The target is a pyridoxamine 5'-phosphate oxidase family protein from Flavobacteriales, possibly a single domain of it, and the binder is a nanobody.

Target sequence: MKLTAEIKDSLSTSVLCWLATSSAENIPNVSPKEIFSYFENDSIIVANIASPQTVRNIKQNKNVCISFIDILKQKGFQLKGTAEVIEKSSSEFSKMENILTS

Starting nanobody: QVQLQESGGGLVQAGGSLRLSCAASGNISSIREMGWYRQAPGKEREFVAGINRYGGTSYADSVKGRFTISRDNAKNTVYLQMNSLKPEDTAVYYCAVVGLVNEPHYELEIYWGQGTQVTVSS

Predicted structure:
């Protein structure tokens, strides 16, 4: 997917996003995430805190949906795509962590 | 509970400037976004500008380039600098704040100030 300027702006002002995943048996899971950011023009980075079912689902089924809204502006988006889990042992982890903490 | 107090409204000639302030008190640690709405007589309340706790901002198209939102986190205060004011900016301006409570589930609440009048004369 490509992130428009409007979507990037909405991500930057949203308080929560909701990350929907499903198991290999098509059992859905939705968890709220407070720490997230867009990355480049095509990706969203999300910190996964205390959501082990999210990780288990993504490892079995990469299809995800993320939803977010700017509450005061009353404008939001739903984005569908594929997810990848970046582990602490990955060479990419510190880069992703830095983007979320800056 | 979050309590809000707006100030800084008044009468100004077209082309002039005003700066609105909104100070928050109470459960301030829950605050995630602060902003402004306005309501002109006979119209619905409309979004003007918002700013989240990390500094991300959003604006209504009608005010982009003329209004600037900012916040002072130490004072829990949001500001709206309004430049190049037009008669159509005349309205009651309301501070609005999004609070987030994360126990037992995420709950979002919107708190409203009492409003401050802005009048722009031609």
């Amino acid at each position: 997917m490509k992130l428009t300027a409007e979507i990037k702006d909405s991500l930057s002002t949203s308080v929560l996003c909701w990350l929907a995943t499903s198991s290999a048996e098509n059992i859905p899971n939705v968890s709220p995430k407070e720490i997230f950011s867009y990355f480049e023009n095509d990706s969203i980075i999300v910190a996964n805190i205390a959501s082990p079912q999210t990780v288990r689902n993504i490892k079995q089924n990469k299809n995800v949906c993320i939803s977010f809204i700017d509450i005061l502006k009353q404008k939001g988006f739903q984005l569908k795509g594929t997810a990848e889990v970046i582990e602490k042992s990955s060479s990419e982890f510190s880069k992703m962590e830095n983007i979320l903490t800056s | 509970q979050v309590q809000l107090q707006e100030s800084g409204g008044g009468l100004v000639q077209a082309g002039g400037s005003l700066r609105l302030s909104c100070a928050a008190s109470g459960n301030i640690s829950s605050i995630r976004e602060m902003g402004w709405y306005r309501q002109a007589p006979g119209k619905e309340r409309e979004f003007v500008a918002g700013i989240n706790r990390y500094g991300g901002t959003s604006y209504a198209d009608s005010v982009k380039g003329r209004f600037t939102i900012s916040r002072d986190n130490a004072k829990n205060t949001v500001y709206l600098q309004m430049n190049s004011l037009k008669p159509e900016d005349t309205a009651v301006y309301y501070c609005a704040v999004v609070g987030l409570v994360n126990e037992p589930h995420y709950e979002l609440e919107i708190y409203w100030g009492q409003g401050t009048q802005v009048t722009v004369s031609s």

The target's site combines nonpolar side chains (Val15, Leu16, Trp18, Pro32, Phe36, Ile71, Leu72), polar ones (Ser12, Thr13, Ser14, Gln74) and charges (Glu34, Asp70, Lys73). The nanobody meets it with its three CDR loops and part of its framework. Numbering runs sequentially along each chain and follows no antibody scheme.

Every structure and effect here comes from comparing computed models, and none has been measured. Each trial makes substitutions in the best nanobody so far, the incumbent, and is judged against it.

Trial 1. What happens on changing serine 30 to glycine, glutamate 33 to lysine, histidine 105 to tyrosine and tyrosine 106 to glycine?

Result: Predicted affinity is lower, and the starting design stays. The binder's Glu33 lay against target Leu72, near the like-charged Asp70, and its Tyr106 against target Leu16 and Pro32. Positions 30 and 105 had no lasting contact. Lysine might seem a natural partner for Asp70, but the variant cannot be placed reliably, and no single substitution can be blamed.

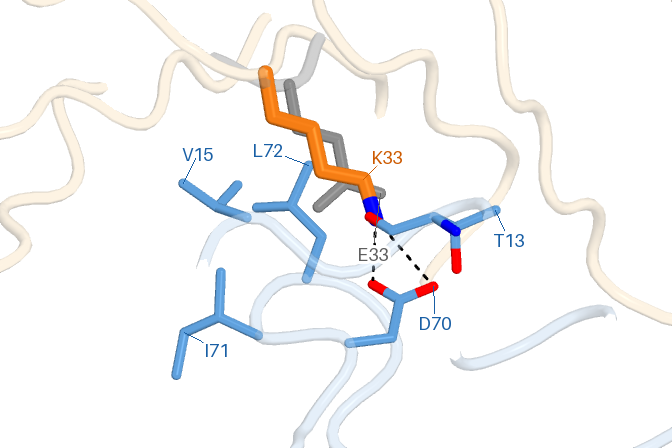
Glutamate 33 to lysine near target Asp70 and Leu72, with the old side chain gray, the new one orange and target residues blue. Only one of the repeated predictions is pictured each time, with dashes for its possible hydrogen bonds; only those that persist from model to model count as bonds in the text.

Trial 2. What does glutamate 33 to glutamine, in CDR1, do by itself?

Result: It brings a predicted gain and becomes the incumbent. Gln33 still rests against target Leu72 and now hydrogen-bonds to that residue's backbone and to target Asp70. The binder's Asn52 also settles against target Thr13. An amide of similar size probably helps by replacing repulsion between acids with a hydrogen bond donor.

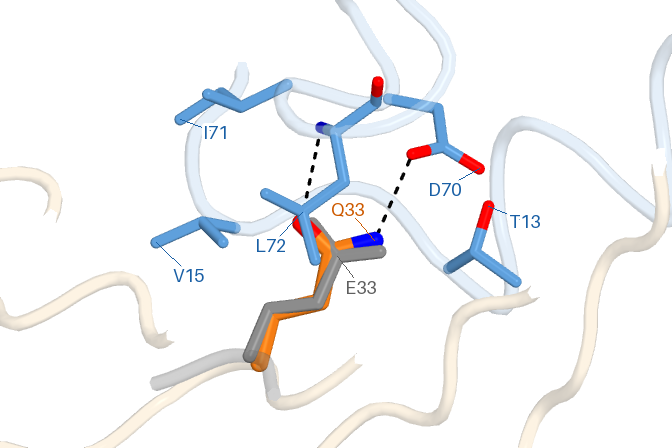
Glutamate 33 to glutamine, with target Asp70, Ile71 and Leu72.

Trial 3. How does proline 104 to arginine, in CDR3, fare?

Result: Predicted affinity is essentially unchanged, so the incumbent stays. Neither side chain keeps contact with the target. Nearby, the binder's Leu108 takes over from its Leu100 against target Leu16.

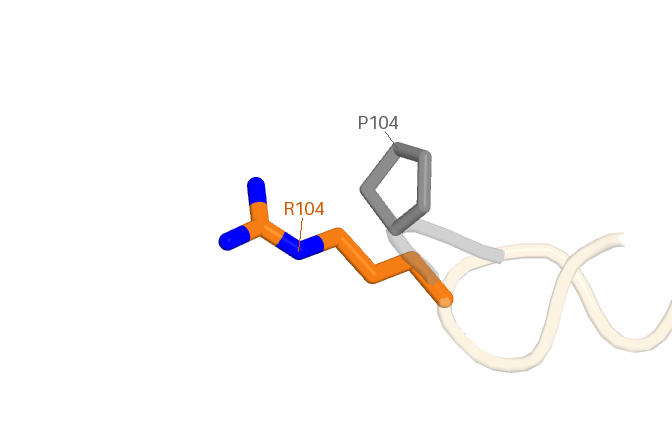
Proline 104 to arginine, with no target residue close enough to draw.

Trial 4. What follows from tyrosine 59 to glycine with valine 98 to asparagine?

Result: The pair is strongly disfavored by the calculation and is dropped. Tyr59, in CDR2, only brushed target Lys73, whereas Val98, in CDR3, sat against target Ile71 and Leu72. A polar amide plausibly suits that greasy patch poorly, but the variant has no dependable pose and the effects cannot be separated.

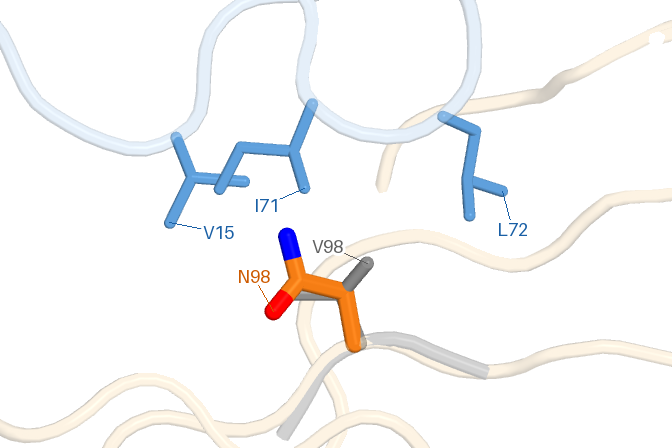
Valine 98 to asparagine, laid onto the earlier design's pose, with target Ile71 and Leu72.

Trial 5. What about tyrosine 54 to lysine and threonine 57 to lysine, both in CDR2?

Result: This variant is predicted to bind better and becomes the incumbent. Tyr54 had no lasting contact, while Lys54 grazes the target's Phe36 and Leu100. Position 57 skims target Thr13 before and after. Such light contacts do not explain the gain.

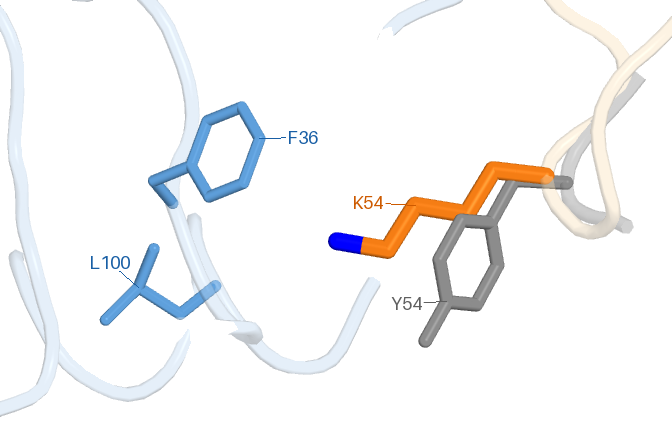
Tyrosine 54 to lysine, with the target's Phe36 and Leu100.

Trial 6. What comes of glycine 56 to alanine with leucine 100 to methionine?

Result: Together they are expected to enhance affinity, and both are carried forward. Gly56 hardly reached target Ser12 and Thr13, but Ala56 nestles against them. Met100 keeps leucine's contacts with target Leu16 and Glu34, and the binder's Leu108 gains contact with Leu16. Alanine's methyl group may fill a small gap, though its share is not isolated.

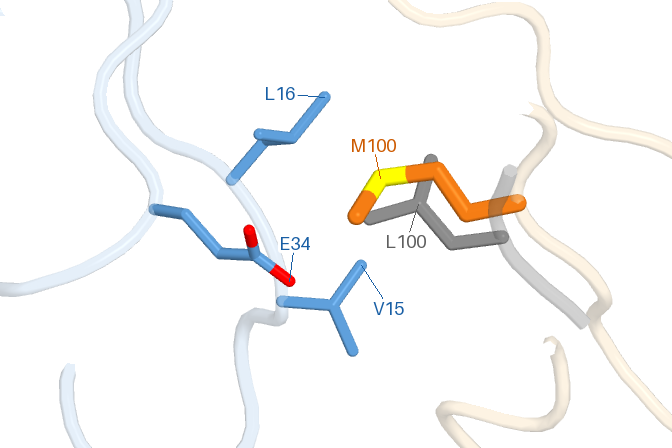
Leucine 100 to methionine, with target Val15, Leu16 and Glu34.

Trial 7. How does methionine 100 to leucine combine with tyrosine 106 to glycine?

Result: The calculation shows no clear difference, and the incumbent stays. The binder's Leu100 meets target Leu16 and Glu34 as methionine did. Tyr106 leaned on target Pro32, while glycine only skims Pro32 and Leu16, so the ring appears dispensable in this setting.

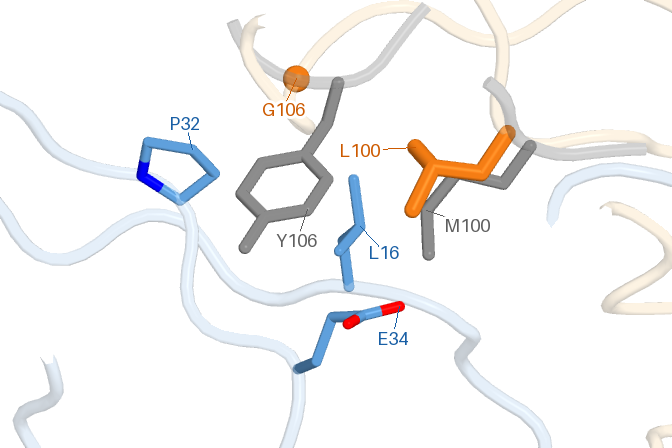
Methionine 100 to leucine and tyrosine 106 to glycine, with target Leu16, Pro32 and Glu34.

Trial 8. And tyrosine 106 to glycine alone?

Result: This is a predicted loss and is not kept. Position 106 leaves target Pro32, and the binder's Met100 loses target Leu16 and Glu34. New contacts elsewhere, with target Thr13, Val15 and Leu72, do not compensate. Comparison with trial 7 suggests that glycine here is better tolerated with leucine at 100 than with methionine.

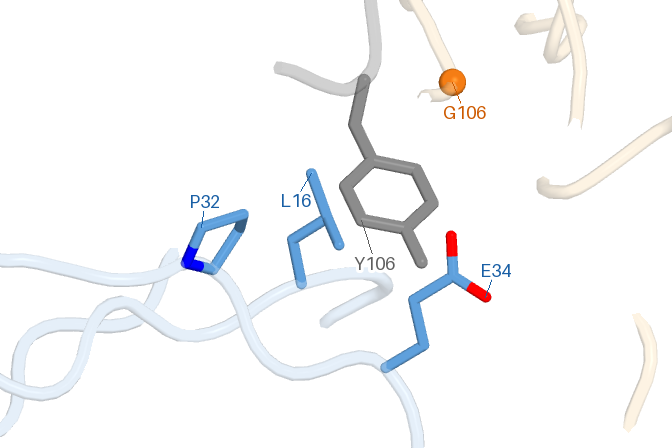
Tyrosine 106 to glycine, with target Leu16, Pro32 and Glu34.

Trial 9. What is the effect of glutamate 103 to leucine, in CDR3?

Result: Predicted affinity holds about level, so the incumbent remains. Neither the acid nor the nonpolar side chain engages the target in this version of the loop.

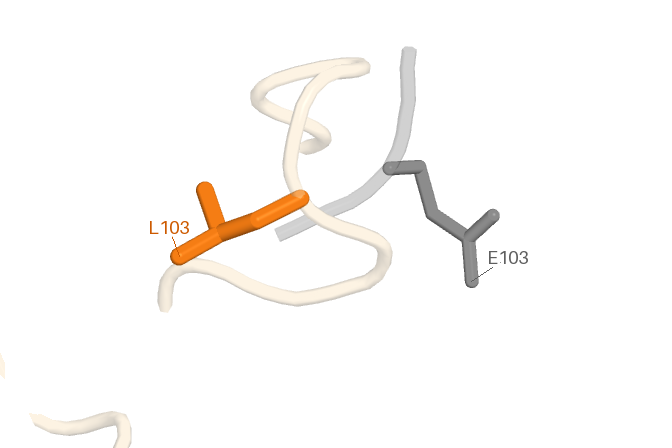
Glutamate 103 to leucine, with no target residue close enough to draw.

Trial 10. What happens with asparagine 52 to arginine, lysine 57 to serine, valine 98 to alanine and leucine 108 to threonine?

Result: Predicted affinity is much lower, and the set is dropped. Asn52 hydrogen-bonded to the backbone of target Ser12 and Thr13, whereas arginine bonds to that of Ser14. Position 57 still grazes target Thr13. Ala98 meets target Ile71 and Leu72 with a smaller side chain, and Thr108 keeps Ile71 but loses target Leu16. Both the displaced hydrogen bonds and the thinner nonpolar cover could contribute.

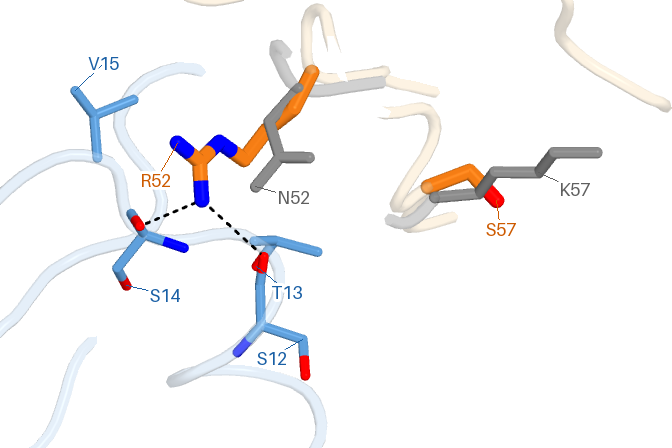
Asparagine 52 to arginine and lysine 57 to serine, with target Ser12, Thr13 and Ser14.

Trial 11. How do alanine 96 to tryptophan and tyrosine 106 to valine fare?

Result: They bring a large predicted loss and are discarded. Ala96, at the base of CDR3, lightly touched target Leu72, and Tyr106 lay on target Pro32. Tryptophan may be too bulky there, but no trustworthy pose emerges to show it.

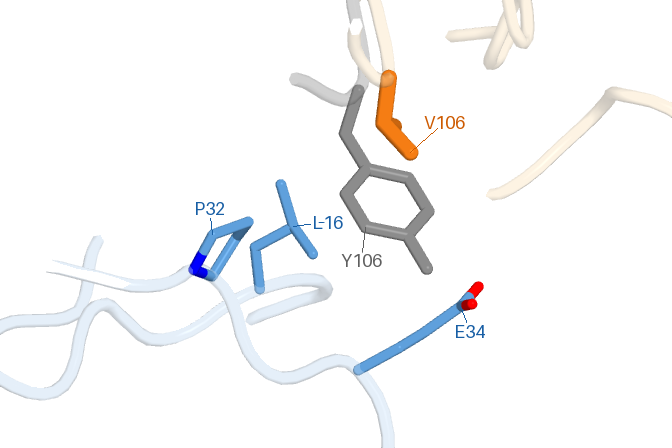
Tyrosine 106 to valine, laid onto the earlier design's pose, with target Leu16 and Pro32.

Trial 12. What if tyrosine 106 to valine is paired with tyrosine 59 to alanine?

Result: The predicted effect is about neutral, and the incumbent stays. Val106 contacts target Leu16 and Trp18 as well as Pro32. Position 59 loses a backbone hydrogen bond to target Lys73, and the binder's Leu108 loses Leu16. Since valine is tolerated here, Trp96 is the likelier cause of the loss in trial 11.

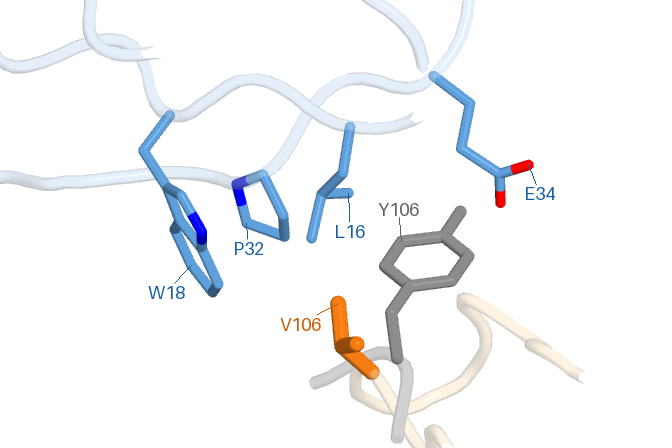
Tyrosine 106 to valine, with target Leu16, Trp18 and Pro32.

Trial 13. What follows from serine 30 to glycine, alanine 56 to glycine, lysine 57 to alanine and methionine 100 to leucine?

Result: The variant is predicted to bind worse and is set aside. Position 30 stays clear of the target, position 57 still skims target Thr13, and the binder's Leu100 adds target Val15 to its contacts. Gly56, however, loses the snug fit against target Ser12 and Thr13, and the binder's Glu103 comes near the like-charged target Glu34. Either could underlie the loss.

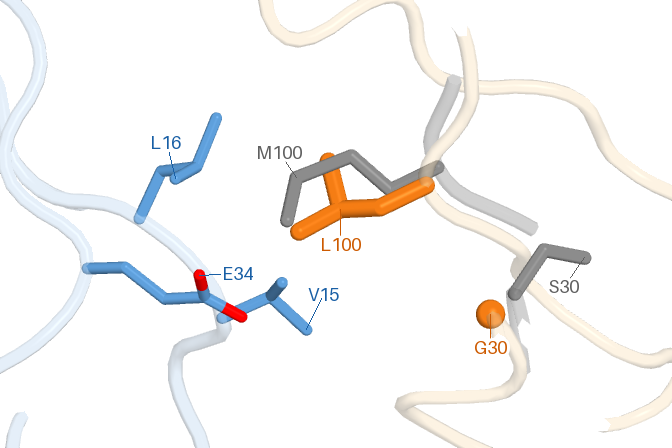
Methionine 100 to leucine and serine 30 to glycine, with target Val15, Leu16 and Glu34.

Trial 14. What about arginine 32 to valine, glycine 35 to tyrosine, valine 98 to lysine and leucine 108 to isoleucine?

Result: The set is expected to reduce affinity sharply and is not kept. Arg32 formed a salt bridge with target Glu34, which valine cannot do. Gly35, Val98 and Leu108 faced the target's nonpolar Leu16, Ile71 and Leu72, where a bulky ring or a charge may fit badly. With the pose uncertain, these remain inferences.

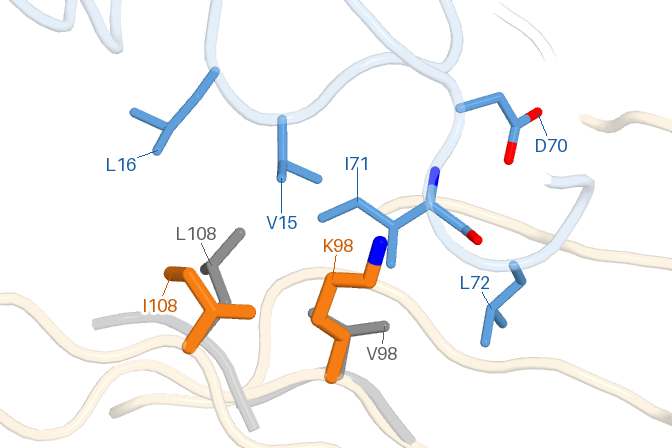
Leucine 108 to isoleucine and valine 98 to lysine, laid onto the earlier design's pose, with target Leu16, Ile71 and Leu72.

Trial 15. What does proline 104 to arginine do in the present incumbent?

Result: Again the calculation finds little change, and the incumbent stays. Both side chains remain out of steady contact with the target.

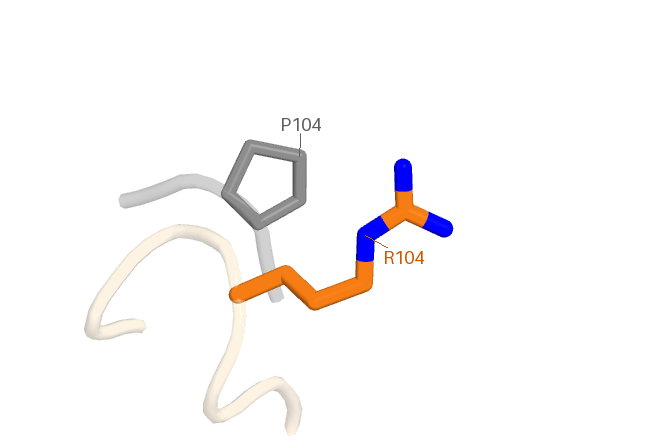
Proline 104 to arginine, with the old binder laid onto the new pose and no target residue close enough to draw.

Trial 16. How does arginine 32 to isoleucine combine with valine 98 to phenylalanine?

Result: Predicted affinity is far lower, so neither is kept. Ile32 touches target Val15 and Leu16, but the salt bridge to Glu34 is gone. Phe98 keeps target Ile71 and loses Leu72. The binder's Tyr37 and Asn52 lose hydrogen bonds to target Gln74 and Ser12, respectively, while CDR2 gains contacts at target Ser14 and Val15. The nanobody seems to shift, so added nonpolar bulk need not improve the fit.

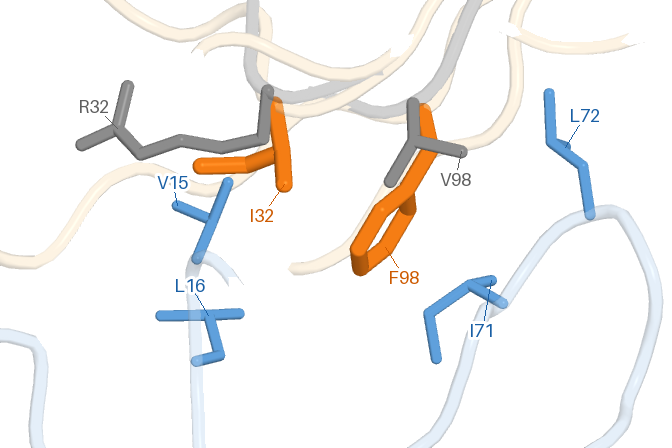
Valine 98 to phenylalanine and arginine 32 to isoleucine, with the old binder laid onto the new pose, near target Val15, Leu16, Ile71 and Leu72.

Trial 17. What comes of combining methionine 100 to leucine, glutamate 103 to leucine, proline 104 to arginine and tyrosine 106 to glycine?

Result: The combination is favored by the calculation and becomes the incumbent. Leu103 now rests against target Glu34 and Arg104 grazes target Pro32, where their predecessors had no lasting contact. The binder's Leu100 touches target Leu16 and Glu34 more lightly than methionine did, and Gly106 skims target Leu16, Trp18 and Pro32. These substitutions gave no gain in trials 7, 8, 9 and 15, which suggests that together they let CDR3 settle differently.

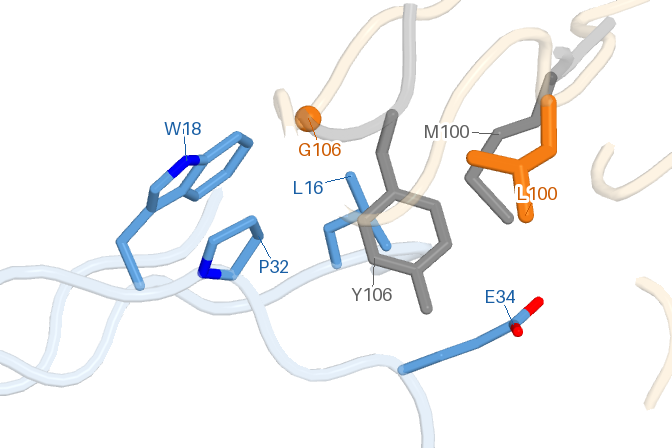
Tyrosine 106 to glycine and methionine 100 to leucine, with target Leu16, Trp18, Pro32 and Glu34.

Trial 18. What happens with arginine 104 to valine and glycine 106 to tyrosine?

Result: The pair is disfavored by the calculation, and the incumbent stays. Tyr106 lies against target Leu16 and Pro32 more fully than glycine did, but Val104 has no steady contact and the binder's Leu103 loses target Glu34. The loop's overall arrangement may matter more than the ring's contacts.

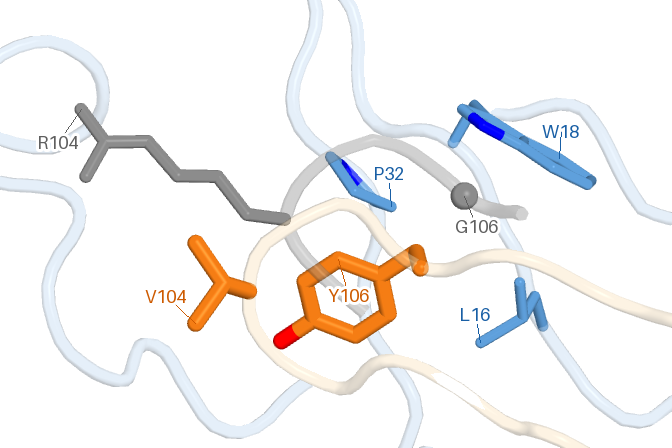
Glycine 106 to tyrosine and arginine 104 to valine, with target Leu16, Trp18 and Pro32.

The best design overall comes from trial 17. It carries Gln33, Lys54, Ala56, Lys57, Leu103, Arg104 and Gly106, with position 100 back to leucine. It is predicted to bind far better than the starting nanobody, and its interface is modelled with confidence.

Final nanobody: QVQLQESGGGLVQAGGSLRLSCAASGNISSIRQMGWYRQAPGKEREFVAGINRKGAKSYADSVKGRFTISRDNAKNTVYLQMNSLKPEDTAVYYCAVVGLVNLRHGELEIYWGQGTQVTVSS

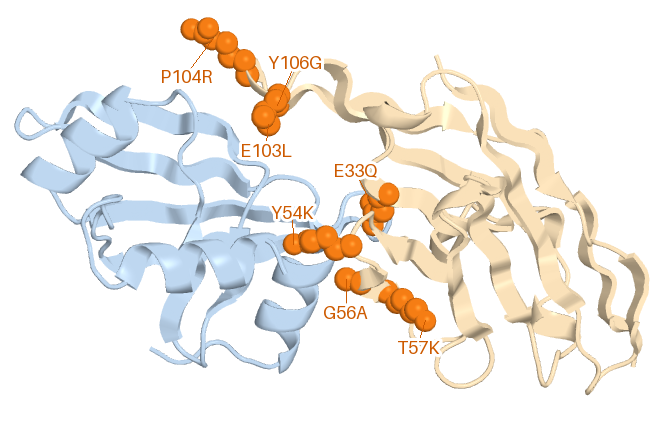
The whole final complex, with the target pale blue, the binder pale orange and side chains that differ from the start as orange spheres.

For this target, the predictions favor nonpolar cover over its Leu16, Ile71 and Leu72, supplied by the binder's Val98 and Leu108 and framework Tyr37 and Phe47. Around that patch they favor matched polar partners: Arg32 and Arg53 for target Glu34, a neutral Gln33 and Ser58 for target Asp70, Tyr37 for target Gln74, and Asn52 with a small Ala56 for target Ser12 and Thr13. Of the improvements, only Gln33 is isolated by a single substitution. In CDR3, Leu100, Leu103, Arg104 and Gly106 are favored as a set.

The predictions argue against an acid at binder position 33 and probably against great bulk at 96. Every variant that replaces the binder's Arg32 or Val98 is strongly disfavored, although each carries other changes too, so keeping that salt bridge and that compact nonpolar side chain is the course the predictions support.